# An antibody Fv against the strand surface of HU

The binder covered a group of beta strands, with neighbouring loops and helix ends, on the bacterial DNA-binding protein HU. This surface mixes lysine and arginine with small residues and exposed backbone. All structures were modelled, and effects on binding were predicted from those models rather than measured.

Target sequence: MTKQDLVNGAAQSAGVTKKAASEVLESVLGMITKSLKGGSNVTITGFGTFRVSKRAARTGVNPRNPSEKIKIPAMKLPAFKAGKSLKDAVR

Starting Fv: VH: QVQLVQSGAEVKKPGASVKVSCKAFGYTLTDYDLHWVRQAPGQGLEWVGWIGIGDWPPKYAQKFQGRVTMTRDTSISTAYMELSRLRSDDTAVYYCARVLEDDLNYYLDVWGQGTMVTVSS VL: DIQMTQSPSSVSASVGDRVTIACRASQDIDDELNWYQQRPGKAPQLLIYAADKLQSGVPSRFSGSGSGTDFTLTINSLQPEDFATYYCQQSLQTPYTFGGGTKLEIK

Predicted starting complex, target first:
């Protein structure tokens, strides 16, 4: 299922144009991105939470030369934490 | 061993400012978010704000907005909370606490010992 | 802001008793609820995170339950060292907010 499939289904369900549904979806995705850039979570109650996972600094290996160790810095990773209702629905 | 050690007690007059320090041991200060929580005598816990990793802007509870500044000096592994225009109802113990993440759940796993700030006329 | 309501505000119980403390969120916070213990004169210490997950080193007589808006901390077989104040805290969104606390006094 693609973004266009979601837009088509949402437009049909809501009785709006595909253009309007597409603009709503893009706005929602943009707001999620902006919120996560600012360090704020986005919660959709009954579904889940978009948030940022922090990965600690660690030591890895150079894949071209496995005997060489490299430092991997701490980084911010966008993530989705499924809520209980969603987890239960797909079990 | 992970530890947060805070600066000593302070006595201030109304209108002054206070800067509380929080030194991190056993981990890299900038790898985790750091939160500040206060507790007035005989009262519960109140969230003041946090300073995140990297270039995230600090966030403060609305009642402290404009009066609090949270910073870090990574060269000495120390975070600071500065509260200005002190009032008598700012009298409290101020704690710093580290946020740990496990499976996208966040919690305050290590706390400093607390810094008593007394504001009296 | 998400408000956390904690009850009772205090409870008096005997060693060996089972004690239950309630916490209610003003909106659905899923499982984003933590419990802290604060002994007199000490900093808070984490007991339970994610509503029901016991922090390492915490005795198994402590347990948490709930999701959504209603949460419970239970202490089975109360011990003298459990004399403390207990706080719930939501971690869904900033400002992270705490319940008003429950002071546990041991008879």
């Amino acid at each position: 299922m693609t973004k266009q499939d979601l837009v088509n289904g949402a437009a049909q369900s809501a009785g709006v144009t595909k253009k309007a549904a597409s603009e709503v979806l893009e706005s929602v995705l943009g707001m999620i991105t902006k919120s996560l850039k600012g360090g704020s979570n986005v919660t959709i109650t009954g579904f889940g939470t978009f948030r940022v996972s922090k990965r600690a600094a660690r030591t890895g290996v150079n894949p071209r030369n496995p005997s060489e160790k490299i430092k991997i810095p701490a980084m911010k990773l966008p993530a989705f934490k499924a809520g209980k209702s969603l987890k239960d629905a797909v079990r | 061993q992970v530890q947060l050690v805070q600066s000593g007690a302070e006595v201030k007059k109304p209108g002054a400012s206070v800067k509380v320090s929080c030194k991190a041991f056993g981990y890299t200060l900038t790898d985790y978010d750091l939160h500040w929580v206060r507790q007035a005598p005989g009262q519960g816990l109140e969230w003041v704000g946090w300073i995140g990793i990297g270039d995230w802007p600090p966030k403060y509870a609305q009642k402290f907005q404009g009066r609090v500044t949270m910073t870090r000096d990574t060269s000495i592994s120390t975070a600071y909370m500065e509260l200005s225009r002190l009032r008598s109802d700012d009298t409290a113990v101020y704690y710093c606490a580290r946020v740990l993440e496990d499976d996208l759940n966040y919690y305050l796993d290590v706390w400093g010992q607390g810094t008593m700030v007394t504001v009296s006329s | 802001d998400i408000q956390m309501t904690q009850s009772p505000s205090s409870v008096s119980a005997s060693v060996g008793d089972r004690v239950t403390i309630a916490c209610r969120a003003s909106q659905d916070i899923d499982d984003e609820l933590n419990w802290y213990q604060q002994r007199p004169g000490k900093a808070p210490q984490l007991l339970i995170y994610a509503a029901d997950k016991l922090q390492s080193g915490v005795p198994s007589r402590f347990s948490g339950s709930g999701s959504g808006t209603d949460f419970t901390l239970t202490i089975n077989s109360l011990q003298p060292e459990d004399f403390a104040t207990y706080y719930c805290q939501q971690s869904l969104q900033t400002p992270y907010t705490f319940g008003g606390g429950t002071k546990l006094e041991i008879k």

Numbering is sequential along each chain, not by an antibody scheme. Binder residues are marked heavy or light, and unmarked residues belong to HU. Each candidate was made from and compared with the reference, the best design up to that point.

## Around R51, K76 and K81

Candidate 1 combined heavy L104P with light D30T. The CDR-H3 leucine had rested against R51, S53, A79 and K81, its backbone hydrogen-bonding to R51, while the aspartate had bonded to the K84 backbone. Predicted binding was greatly reduced, and no reliable pose emerged. Proline lacks an amide hydrogen and may have distorted the loop, though neither swap was tested alone.

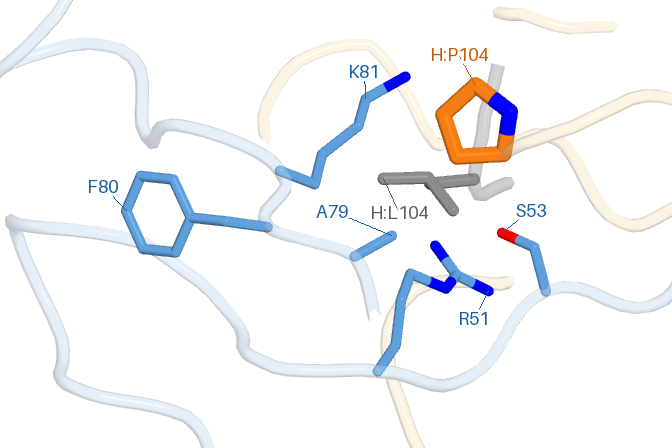
Heavy L104P, with the old side chain gray, the new one orange, and target R51, S53, A79, F80 and K81 blue. Here and below, any dashes link polar atoms that lie close in one sampled model; the text counts only contacts that most of the models share.

Candidate 2 carried heavy W56Q/L104H and light D28T/E32A. Besides the leucine's contacts, heavy W56 had covered G38, G39, V52 and K76 and bonded to the K37 backbone. Light D28 had touched T45, and light E32 had formed salt bridges with R51 and K81. The result was a large reduction in predicted binding. The pose was uncertain, but lost nonpolar packing and charge pairing were plausible causes.

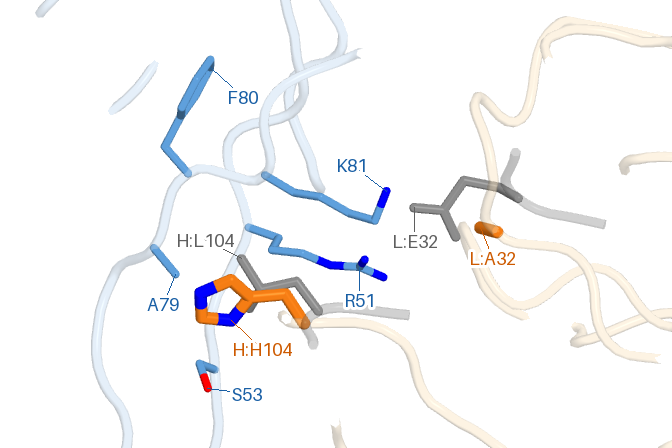
Heavy L104H and light E32A beside target R51, S53, A79 and K81.

Candidate 3, heavy Y32E/W56E, replaced the same tryptophan and a tyrosine that grazed A56. Predicted binding was essentially unchanged, and the reference stayed. Heavy E32 paired with K54 and heavy E56 with K76. Heavy I53 gained contact with A74 and M75, while heavy D55 lost its K76 bridge. The gains may have offset the missing ring.

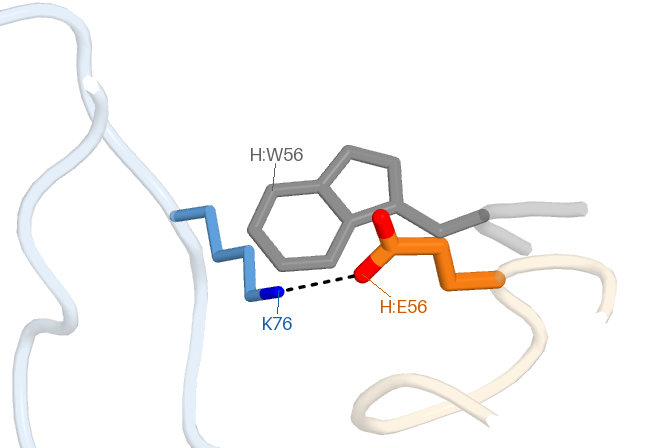
Heavy W56E at target K76, with the old binder laid onto the new pose.

In candidate 4, heavy E101Y replaced a glutamate lightly touching S53 and K54, and light D31A an aspartate bridged to K81. Predicted binding was reduced. No dependable pose was available, though removing acids probably weakened attraction to this basic surface.

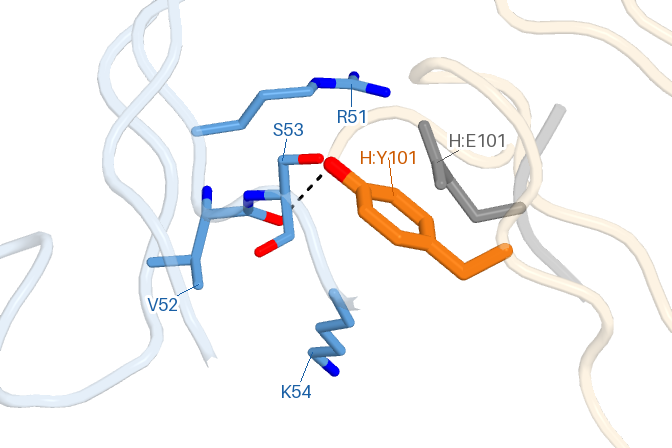
Heavy E101Y near target R51, V52, S53 and K54.

Candidate 5, heavy D33E/L104N, changed an aspartate at the fringe of K54 and the leucine lying against R51 and A79. The pair reduced predicted binding and left the placement unclear. Polar asparagine may have been a poor substitute for leucine's hydrocarbon surface.

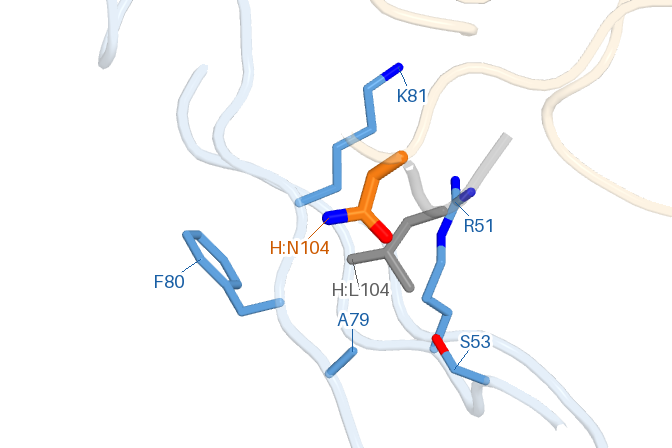
Heavy L104N among target R51, S53, A79 and K81.

## K54 and the adjoining strands

Candidate 6 introduced heavy V99E/N105D/Y106M and light E32D. The valine had made no lasting contact, and the asparagine had hydrogen-bonded to K81. The tyrosine had touched R51 and bonded to the V52 backbone, and the glutamate had bridged R51 and K81. Predicted binding improved, making this the reference.

Heavy E99 now formed a salt bridge with K54, as did heavy D105 with K81, and heavy E101 bonded to the K54 backbone. Light D32 kept its predecessor's bridges, whereas heavy M106 only brushed V52. Added charge pairing was the likely benefit, although no swap was isolated.

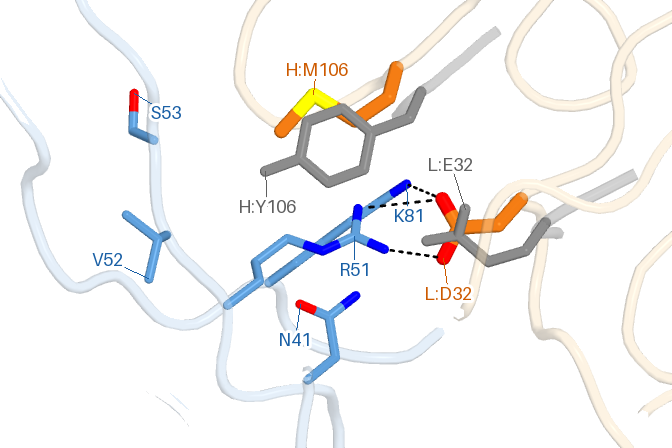
Heavy Y106M and light E32D with target N41, R51, V52 and K81.

Candidate 7, heavy W56G/L104G, swapped the tryptophan spanning G38 and K76 and the leucine against R51 and A79. Predicted binding was sharply reduced, with no trustworthy pose. Glycine probably left both patches uncovered and loosened the loops.

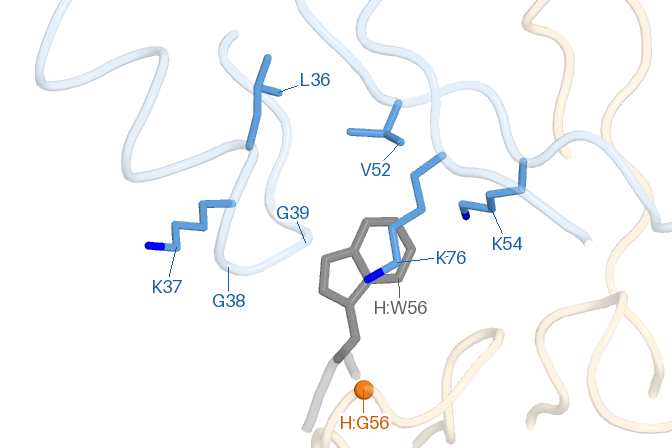
Heavy W56G near target K37, G38, G39, V52, K54 and K76, with the variant laid onto the earlier pose.

Candidate 8 joined heavy Y32R/E99D/D105N to light D31E. The tyrosine had rested on A56, the glutamate had paired with K54, and both aspartates with K81. A reduction in predicted binding followed. Heavy R32 skimmed K54 and A56, heavy D99 lost steady contact, and heavy N105 offered K81 only a hydrogen bond. Light E31 turned to K87. Weaker pairing with K54 and K81 was a likely cause.

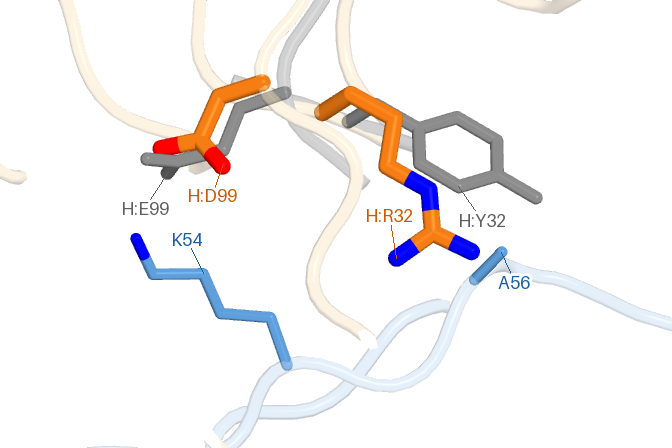
Heavy Y32R/E99D beside target K54 and A56.

Candidate 9, heavy D31Y/D33K, replaced aspartates that in this reference touched A57 and bridged K54, respectively. Predicted binding was reduced. The tyrosine lay against A74, the lysine scarcely reached G39, and neighbouring packing on A56, K54 and S53 was lost. Reversing the charge beside K54 probably introduced repulsion.

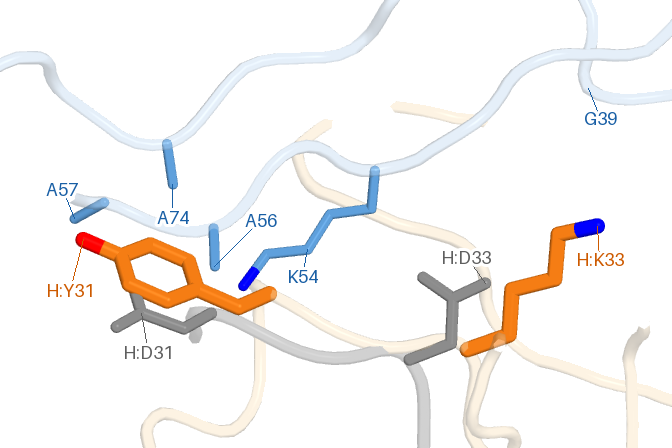
Heavy D31Y/D33K with target G39, K54, A57 and A74.

## CDR-H3 and the surrounding loops

Candidate 10 made the swaps heavy P57T and light Y96W, at positions without persistent target contact. It improved predicted binding and became the reference. Neither new residue engaged HU steadily, so the contacts did not explain the gain.

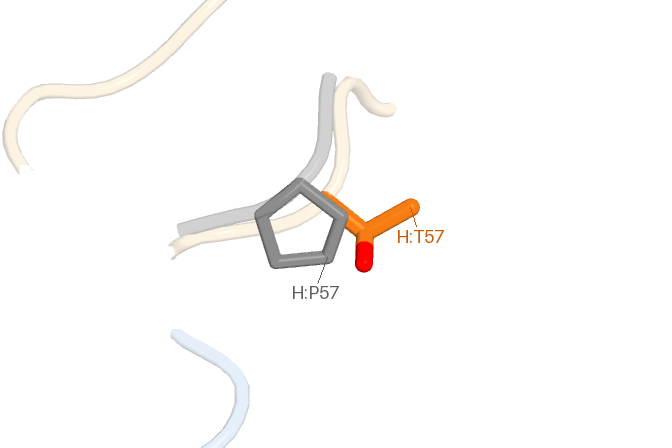
Heavy P57T, with no target residue close enough to draw.

Candidate 11, heavy Y32M/E99D, altered the tyrosine on A56 and the glutamate paired with K54. Predicted binding was greatly reduced, and the complex could not be placed reliably. As candidate 8 suggested, aspartate may have been too short to reach K54.

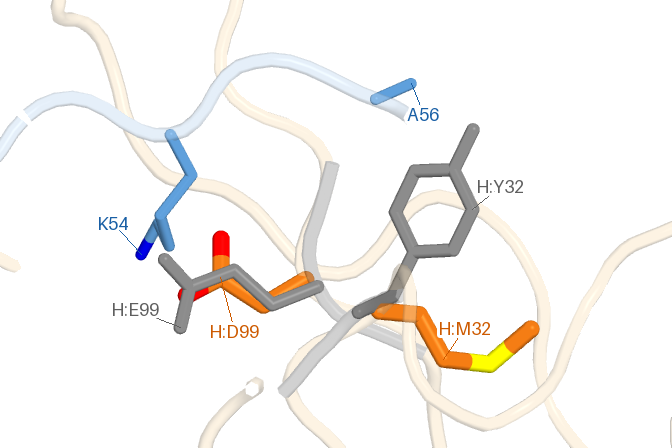
Heavy Y32M/E99D near target K54 and A56.

Candidate 12 carried heavy T30A/T57P/M106G and light W96Y. Of the old residues, only the methionine had a steady contact, now with R51. These swaps reduced predicted binding. Glycine hardly reached R51, and the others still made no lasting contact. Lost packing, the reversal of candidate 10, or both could have been responsible.

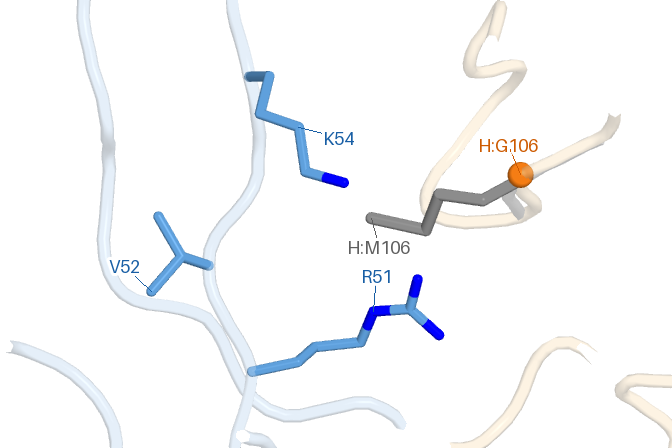
Heavy M106G beside target R51, V52 and K54.

Candidate 13 combined heavy W56Y/L104F/M106E with light S91A. The tryptophan had covered the patch around G38 and K76, the leucine and methionine had both met R51, and the serine had grazed N41 and R51. Predicted binding was much reduced. Without a dependable pose, crowding by phenylalanine was just one possible explanation.

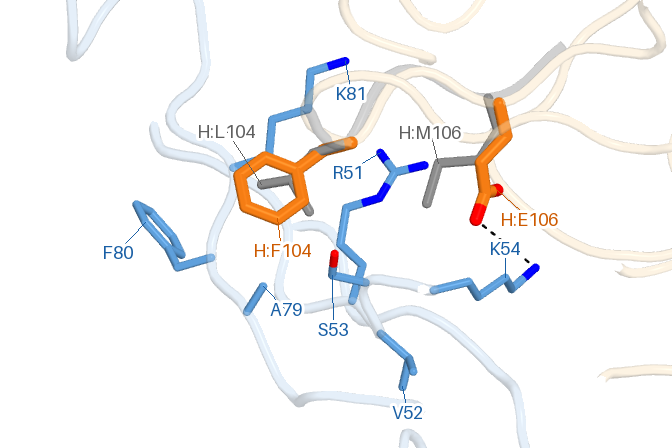
Heavy L104F/M106E among target R51, V52, S53, A79 and K81.

Candidate 14 paired heavy E101T with light D32Y. The glutamate had hydrogen-bonded to S53 and the K54 backbone, and the aspartate had bridged R51 and K81. The reduction in predicted binding was large, and the pose was unresolved. Neutral replacements probably could not sustain that polar network.

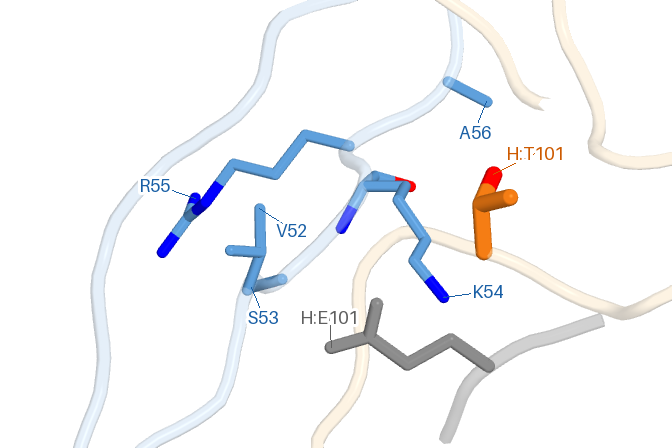
Heavy E101T near target S53, K54 and R55, with the variant laid onto the earlier pose.

Candidate 15, heavy L104I/M106D, changed residues lying against R51, the leucine also reaching S53, A79 and K81. Predicted binding was strongly reduced, with no convincing placement. Isoleucine branches nearer the backbone and may have fitted poorly, while aspartate may have sacrificed methionine's packing despite its complementary charge.

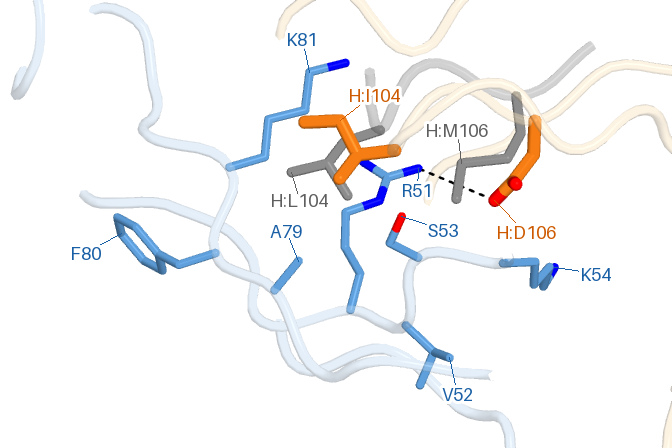
Heavy L104I/M106D with target R51, S53, A79 and K81.

## The rim of the interface

In candidate 16, heavy T30A and light T94Q replaced threonines that had no consistent contact with HU. Predicted binding was improved, and both swaps passed into the reference. The new residues also lacked steady contacts, leaving the reason unclear.

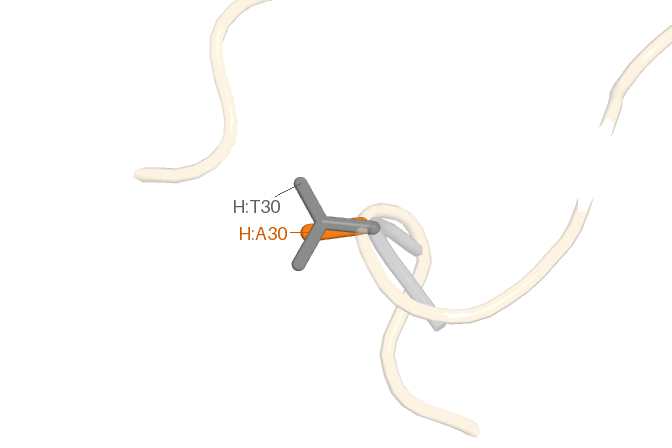
Heavy T30A, with no target residue near enough to show.

Candidate 17, heavy D31L/M106I, exchanged an aspartate now touching A74 and the methionine on R51. It showed reduced predicted binding. Both replacements kept those partners, but heavy L104 lost contact with S53. A disturbed CDR-H3 fit or the loss of negative charge may have mattered.

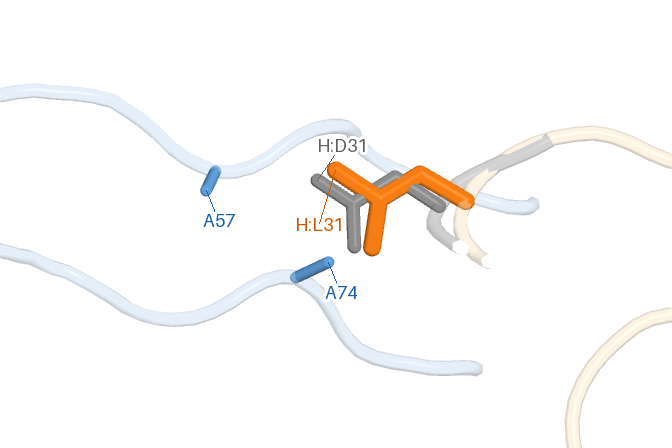
Heavy D31L beside target A57 and A74.

Candidate 18 combined heavy I53Y with light D30M. The isoleucine had lain against K54 and K76, its backbone bonding to K76, and the aspartate had bonded to the K84 backbone. Predicted binding was reduced. Tyrosine touched K54, A74, M75 and K76 and bonded to the A74 and M75 backbones, while methionine met G48, T49, K81 and G83. The wider contact apparently did not make up for the original hydrogen bonds or the lost charge.

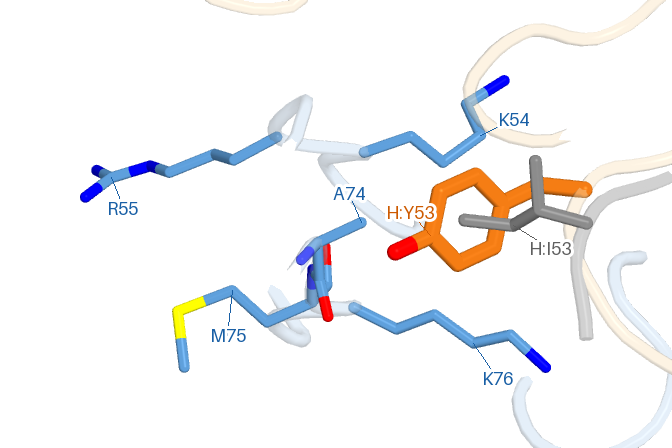
Heavy I53Y among target K54, A74, M75 and K76.

## The interface as a whole

Candidate 16 was the best design, carrying heavy T30A/P57T/V99E/N105D/Y106M and light E32D/T94Q/Y96W. Its predicted binding was greatly improved over the start, and its interface was modelled with moderate confidence.

Final Fv: VH: QVQLVQSGAEVKKPGASVKVSCKAFGYTLADYDLHWVRQAPGQGLEWVGWIGIGDWTPKYAQKFQGRVTMTRDTSISTAYMELSRLRSDDTAVYYCARELEDDLDMYLDVWGQGTMVTVSS VL: DIQMTQSPSSVSASVGDRVTIACRASQDIDDDLNWYQQRPGKAPQLLIYAADKLQSGVPSRFSGSGSGTDFTLTINSLQPEDFATYYCQQSLQQPWTFGGGTKLEIK

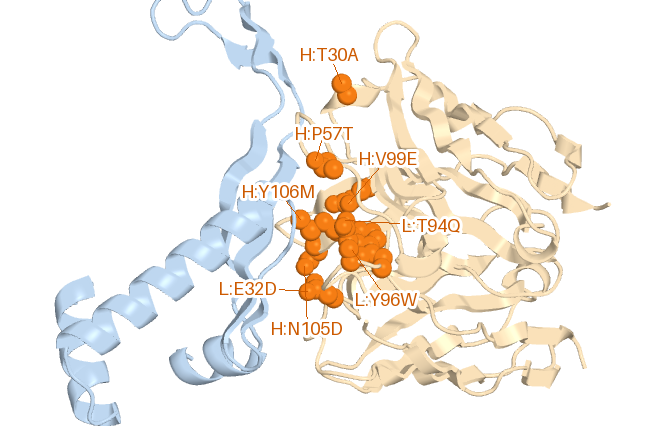
The final complex, with the target pale blue, the binder pale orange and side chains that differ from the start as orange spheres.

The predictions favored acids positioned to reach HU's basic side chains: heavy D33 and E99 at K54, heavy D55 at K76, heavy D105 and light D31 at K81, and light D32 at R51 and K81. Length appeared to matter, with glutamate preferred at heavy 99. Heavy E101 and light D30 added hydrogen bonds to the target backbone.

Among these charges, the predictions favored nonpolar packing from heavy I53, L104 and M106. Every candidate replacing heavy L104 fared worse, although each carried other swaps. Heavy W56 packed broadly, but glutamate there was tolerated alongside heavy Y32E. Paired swaps outside the direct contacts also helped, for unexplained reasons. The changes to avoid, on these predictions, were reshaping heavy L104, removing paired acids, placing positive charge near K54, and trading established polar contacts for bulk.